Student: The target is a GntR family transcriptional regulator from Pseudomonadota, possibly just one domain of it.

Target sequence: MAYHWNDSQPIYLQLADQIKDLILNEDVTTGEALPSVRQLAIDYQVNPITVSKSYQILVDEDLITKKRGLGMFVSDHAKKILHQQQRQEFIDHQWPQVLHKIAQLDIDIDALIESLEKTGRKP

Starting nanobody: QVQLQESGGGLVQAGGSLRLSCAASGSISGIIVTGWYRQAPGKQRELLASITSDGSTNYADSVKDRFTISRDNAKNTVYLQINSLKPEDTAVYYCNSRKLLLPLWTKEYWGQGTQVTVSS

Computed backbone of the complex, before any changes:
Amino acid sequence: MAYHWNDSQPIYLQLADQIKDLILNEDVTTGEALPSVRQLAIDYQVNPITVSKSYQILVDEDLITKKRGLGMFVSDHAKKILHQQQRQEFIDHQWPQVLHKIAQLDIDIDALIESLEKTGRKP
Amino acid sequence: QVQLQESGGGLVQAGGSLRLSCAASGSISGIIVTGWYRQAPGKQRELLASITSDGSTNYADSVKDRFTISRDNAKNTVYLQINSLKPEDTAVYYCNSRKLLLPLWTKEYWGQGTQVTVSS
């Protein structure tokens, strides 16, 4: 079954984001191998160059490493690196957009604050 | 990562019943099938029943008259009702879920097991 890509982003960015999610969720962990470029290109029905670009992004961000002759592996501390990157992205870019929308729609701030207190004080 | 927690095992007399529970937590989106297995001492682990994400069920011939698998999506829990228990059913019972990570790439997750002991 062919995977459906979002048309608003390059495929190689979307694939890289999916792999980041696997690492962040601990579905793949330190030292685990990723599928080969060839295998993943077949499975997604995309050009191997697209997969190579995705893996190169992850290598450049120290999230995976290439072991010569063995393939690509999840790096030490990959989850810590990724957690910091995604936390910063949320604070710098996503949260301001949420705040803008709250103001634009006149959403009740007291209800939102209550919801945040329940979430932020637990697990 | 998916965490599976089994419960509901214990000591029961022959002819009795138990309901085993397998509660899933963590990153559970993408689980495509959950199954119950058992392993008696010195024997191979065997599949008893499975349920797919769309609700299809499958049973081993040895248990299909006595065991029923079901799922509560609101609780992210898969149940195994085990009726008319026999001493031969004594084993550690394990829950297993298979999650789709990428096309054609799956990973299995196992619980730690719950002991079922059937006395005569």

Tutor: All structures and outcomes here are inferred from computer predictions, and none is measured.

Student: Numbering the nanobody sequentially, what does Tyr109Asn do? Tyr109, in CDR3, hydrogen-bonds to the target's Asp27.

Tutor: Predicted binding is essentially unchanged, so the starting design remains the current lead. Asn109 makes no steady contact, and the nanobody's Gln1 and Ser27 each lose one. The tyrosine's hydrogen bond appears dispensable.

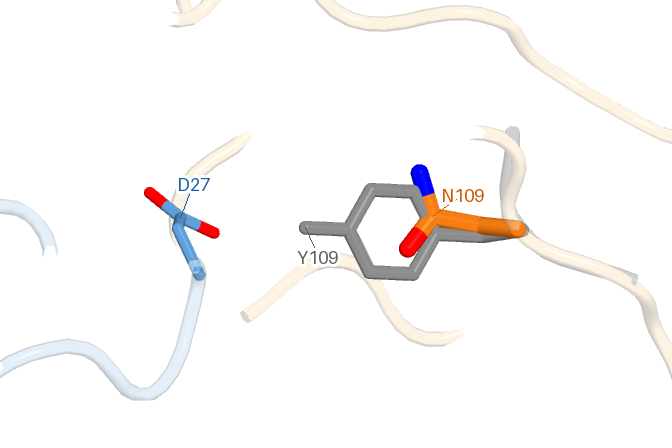
Tyr109Asn near Asp27, with the old side chain gray, the new one orange and target residues blue. Each close-up shows one of several predicted models, with close polar atoms joined by dashes; the text goes by what most predictions agree on, which may be fewer bonds.

Student: What about Trp105Met + Tyr109Asn? Trp105, also in CDR3, rests against the target's Val28, Leu34 and Pro35.

Tutor: The modelled interface deteriorates, and no reliable pose emerges. Since Tyr109Asn alone is neutral, suspicion falls on methionine, which probably cannot cover that nonpolar patch as a broad ring does.

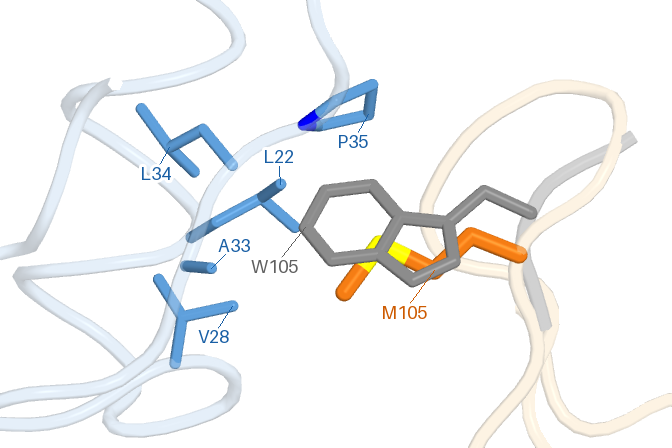
Trp105Met beside target Val28, Leu34 and Pro35.

Student: And Leu102Arg + Leu104Glu? In that same loop, Leu102 contacts the target's Leu22, Leu40 and Tyr44, while Leu104 lies against its Asp43.

Tutor: The pair is predicted to weaken binding, and the pose becomes uncertain. Arginine brings charge to a hydrophobic site and glutamate may repel Asp43, so either could be responsible.

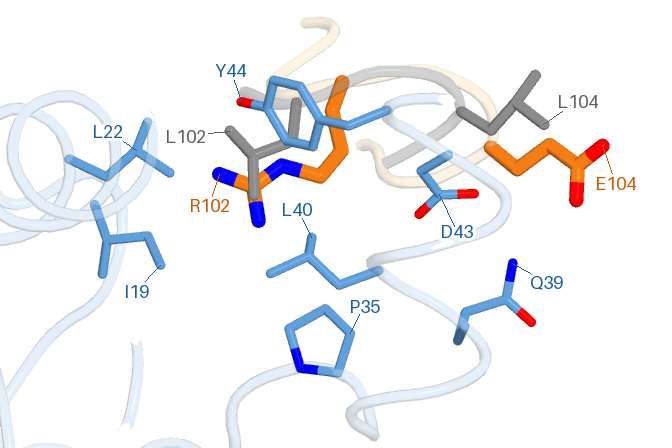
Leu102Arg + Leu104Glu among target Leu22, Leu40, Asp43 and Tyr44.

Student: How does Leu104Asn fare, replacing only the leucine against Asp43?

Tutor: It is predicted to strengthen binding greatly and becomes the current lead. Asn104 touches Asp43 and hydrogen-bonds to it, while Leu102 gains contact with the target's Pro35. Removing a bulky, greasy group from beside a carboxylate may matter more than the new bond.

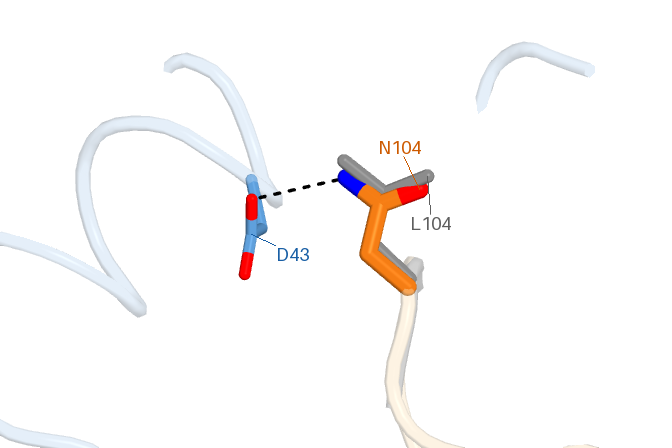
Leu104Asn next to target Asp43.

Student: What happens with Trp105Ile, at the ring covering Val28, Leu34 and Pro35?

Tutor: This variant is predicted to destabilize the complex. Ile105 reaches only Pro35, and Leu102 loses the target's Leu40. Being hydrophobic seems insufficient here without the ring's breadth.

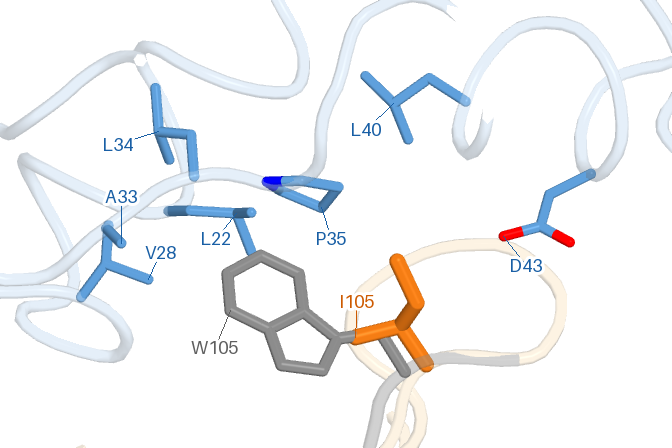
Trp105Ile with target Val28, Leu34 and Pro35.

Student: And Asn104Tyr, changing the residue that hydrogen-bonds to Asp43?

Tutor: The modelled interface deteriorates, so asparagine stays. Tyr104 still leans on Asp43, without the hydrogen bond. A large ring probably suits this spot poorly.

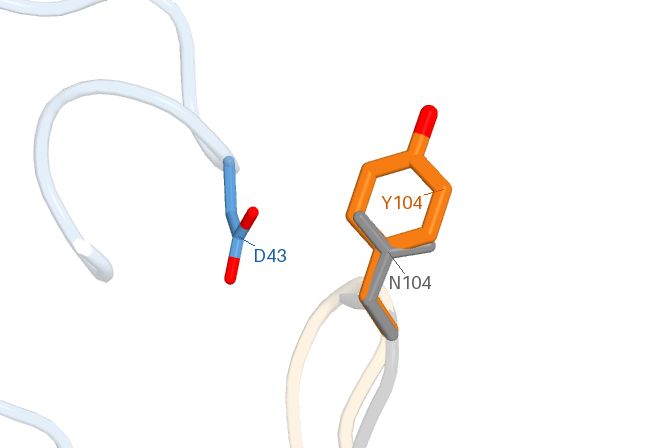
Asn104Tyr beside target Asp43.

Student: Take Leu101Asn + Pro103Val. Within CDR3, Leu101 touches the target's Leu22 and Asp27, and Pro103 its Asp43 and Tyr44.

Tutor: Binding is predicted to weaken sharply, leaving no trustworthy pose. Asparagine could spoil the nonpolar contact with Leu22, or branched valine could distort the loop. This variant cannot separate the two.

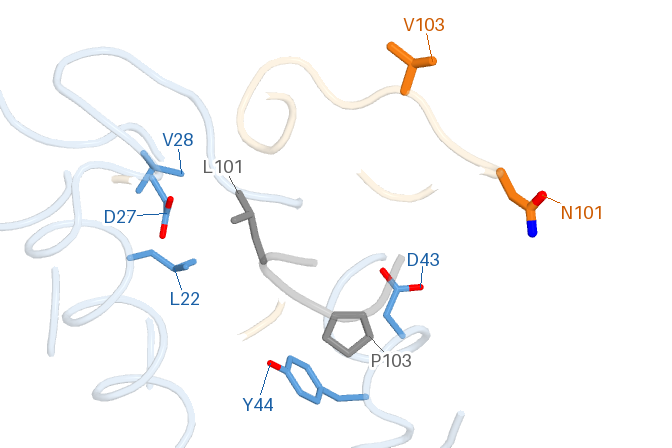
Leu101Asn + Pro103Val laid onto the earlier pose, near target Leu22, Asp27, Asp43 and Tyr44.

Student: What of Lys99Arg + Pro103Thr? CDR3's Lys99 forms a salt bridge with the target's Asp27, and Pro103 sits against Asp43 and Tyr44.

Tutor: Together they are predicted to destabilize the complex severely, with no dependable placement. Arginine keeps the charge but changes its geometry. Threonine branches close to the backbone, like valine, hinting that such shapes fit badly at 103, though neither edit appears alone.

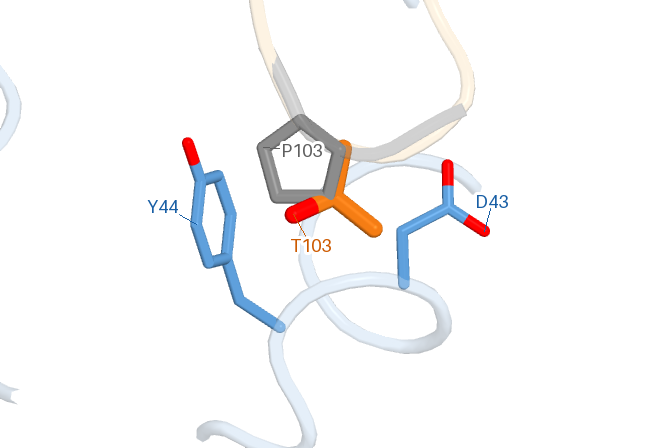
Pro103Thr near target Asp43 and Tyr44.

Student: How about Tyr109Asp, replacing the tyrosine bonded to Asp27?

Tutor: The modelled interface holds about level, and the current lead stands. Asp109 has no lasting target contact, so it may stay far enough from Asp27 to escape repulsion.

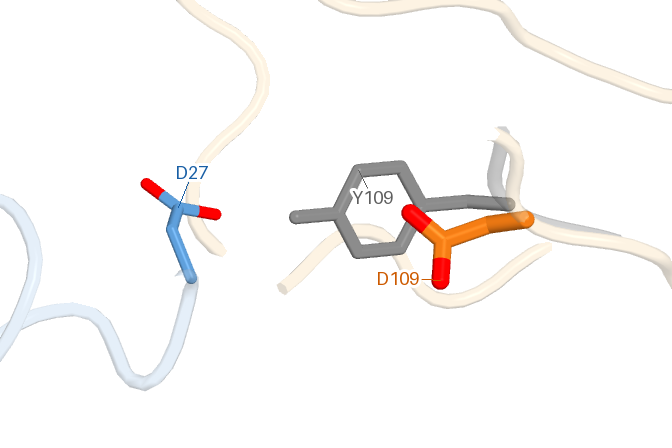
Tyr109Asp near target Asp27.

Student: And Leu101Lys, where leucine meets Leu22 and Asp27?

Tutor: That is predicted to weaken binding drastically, and the model cannot settle on a pose. Although lysine might pair with Asp27, nonpolar contact with Leu22 seems to be what this position needs.

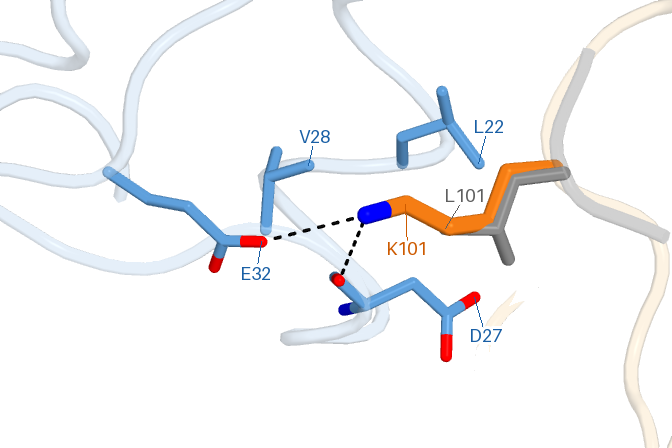
Leu101Lys among target Leu22, Asp27, Val28 and Glu32.

Student: What does Pro103Ala + Tyr109Trp do? The proline touches Asp43 and Tyr44, and the tyrosine bonds to Asp27.

Tutor: The pair is predicted to stabilize the complex, and both edits enter the current lead. Ala103 keeps proline's contacts and adds a backbone hydrogen bond to Tyr44, while Trp109 rests on Asp27. The nanobody's Ser27 gains a hydrogen bond to Asp27, and Leu102 trades the target's Pro35 for Ile19. Alanine has the backbone NH that proline lacks, which may help, but neither edit can take sole credit.

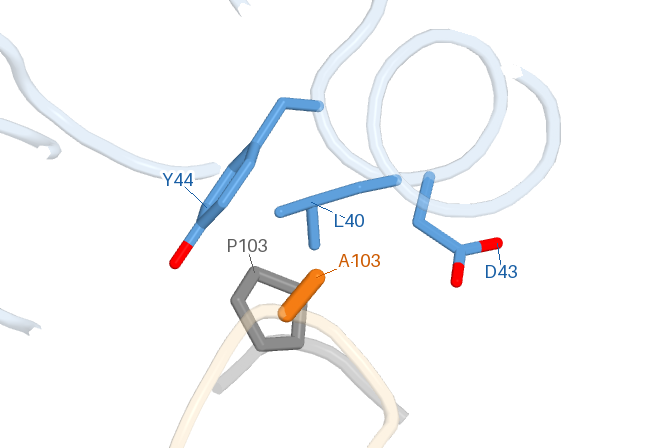
Pro103Ala beside target Leu40, Asp43 and Tyr44.

Student: Consider Ser27Tyr + Trp105Gln. Ser27, in CDR1, touches the target's Asn25 and bonds to its Asp27, while Trp105 covers Val28, Leu34 and Pro35.

Tutor: The modelled interface deteriorates badly, and no convincing pose remains. Losing tryptophan's broad nonpolar face fits the earlier results at 105, but a bulky tyrosine at 27 could also contribute.

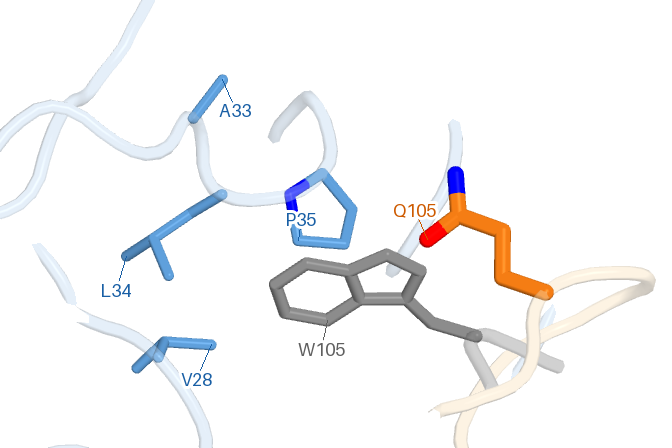
Trp105Gln laid onto the earlier pose, near target Val28, Leu34 and Pro35.

Student: What about Asn104Gly, removing the side chain that bonds to Asp43?

Tutor: It is predicted to strengthen binding, and glycine joins the current lead. Gly104 only grazes Asp43, so that hydrogen bond is evidently unnecessary. The contacts don't explain the gain, but glycine may relieve crowding or let the loop turn more easily.

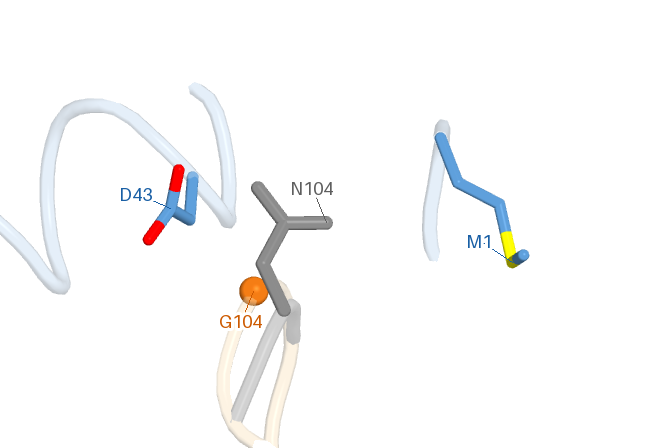
Asn104Gly with target Met1 and Asp43.

Student: And Gly104Leu, where glycine hardly reaches Asp43?

Tutor: Predicted binding weakens, so glycine stays. Leucine restores contact with Asp43, yet more contact is no benefit here. All the single edits at 104 fit a preference for less bulk.

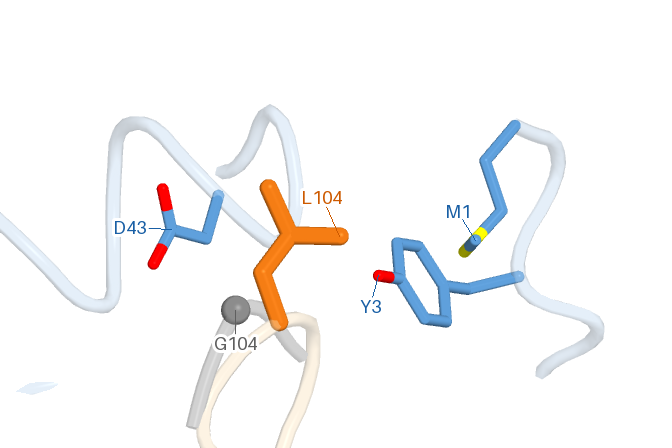
Gly104Leu near target Met1, Tyr3 and Asp43.

Student: How does Lys107Arg compare? This CDR3 lysine bonds to the backbone of the target's Asp27 and forms a salt bridge with its Glu32.

Tutor: The predicted complex is about as stable, and lysine is retained. Arginine makes both interactions too, suggesting that either long, positive side chain serves.

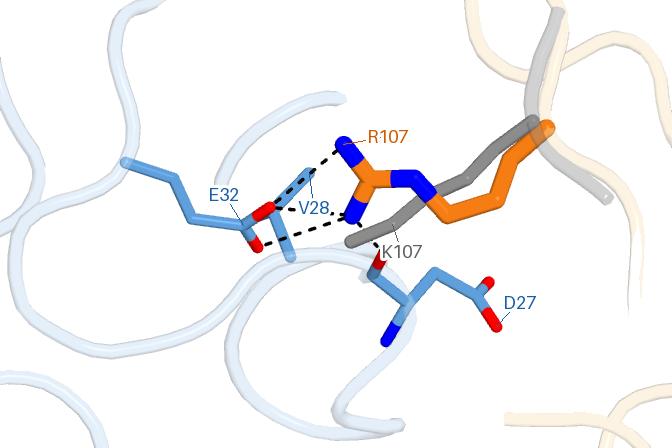
Lys107Arg with target Asp27, Val28 and Glu32.

Student: What about Leu101Ile, at the contact with Leu22 and Asp27?

Tutor: Predicted binding hardly shifts, and the current lead keeps leucine. Ile101 touches the same residues. Leu102 regains Pro35, while Trp105 loses Leu34 and Trp109 loses Asp27. A similarly sized hydrophobic group appears adequate.

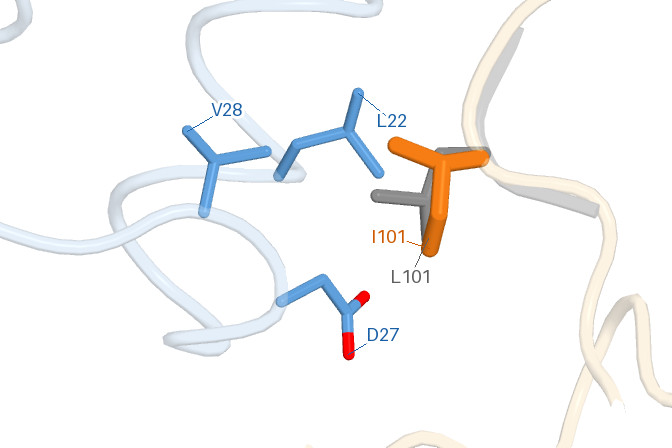
Leu101Ile against target Leu22, Asp27 and Val28.

Student: And Lys99Tyr + Leu102Asn? Lys99 pairs with Asp27, and Leu102 nestles among the target's Ile19, Leu22, Leu40 and Tyr44.

Tutor: The modelled interface deteriorates steeply, with no credible pose. One edit removes a salt bridge and the other puts a polar group into a hydrophobic cluster, so either could explain it.

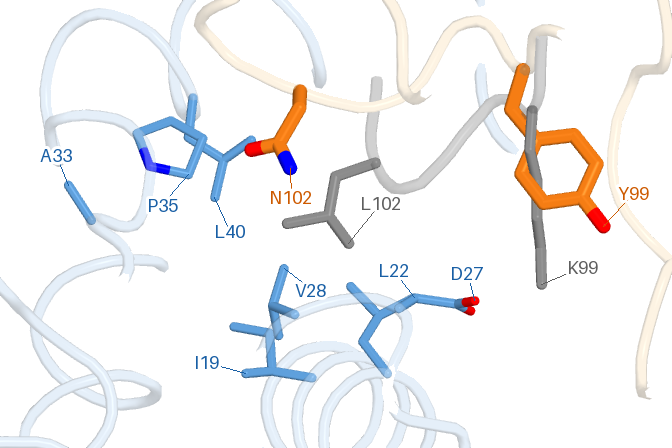
Lys99Tyr + Leu102Asn laid onto the earlier pose, near target Ile19, Leu22, Asp27 and Leu40.

Student: Which design comes out best overall?

Tutor: The one carrying Pro103Ala + Leu104Gly + Tyr109Trp relative to the start. It is predicted to bind far more strongly, with a confidently modelled interface.

Final sequence: QVQLQESGGGLVQAGGSLRLSCAASGSISGIIVTGWYRQAPGKQRELLASITSDGSTNYADSVKDRFTISRDNAKNTVYLQINSLKPEDTAVYYCNSRKLLLAGWTKEWWGQGTQVTVSS

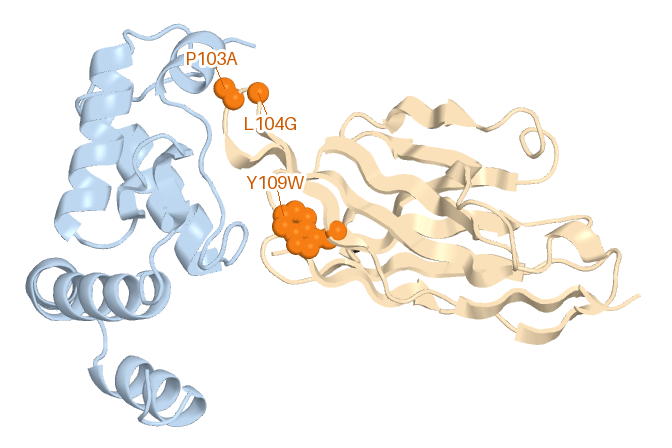
The final complex, with the target pale blue, the binder pale orange and side chains that differ from the start as orange spheres.

Student: So what does this target want from a binder?

Tutor: The predictions favor a CDR3 with a hydrophobic center and positive flanks. The binder needs leucine or isoleucine at 101 against the target's Leu22, and tryptophan at 105 across Val28, Leu34 and Pro35. Leu102 fills the cluster of Ile19, Leu22, Leu40 and Tyr44, and Lys99 pairs with Asp27, though evidence for both comes only from contacts and combined edits. Lysine or arginine at 107 meets Glu32.

Beside the target's Asp43 and Tyr44, the predictions favor small residues: glycine at 104 and probably alanine at 103. Position 109 is tolerant, while the binder's Gln1 and Ser27 add contacts around the target's Asn25 and Asp27. Avoid charged or polar groups at 101 and probably 102, smaller replacements for Trp105, bulk at 104 and, more tentatively, branched side chains at 103.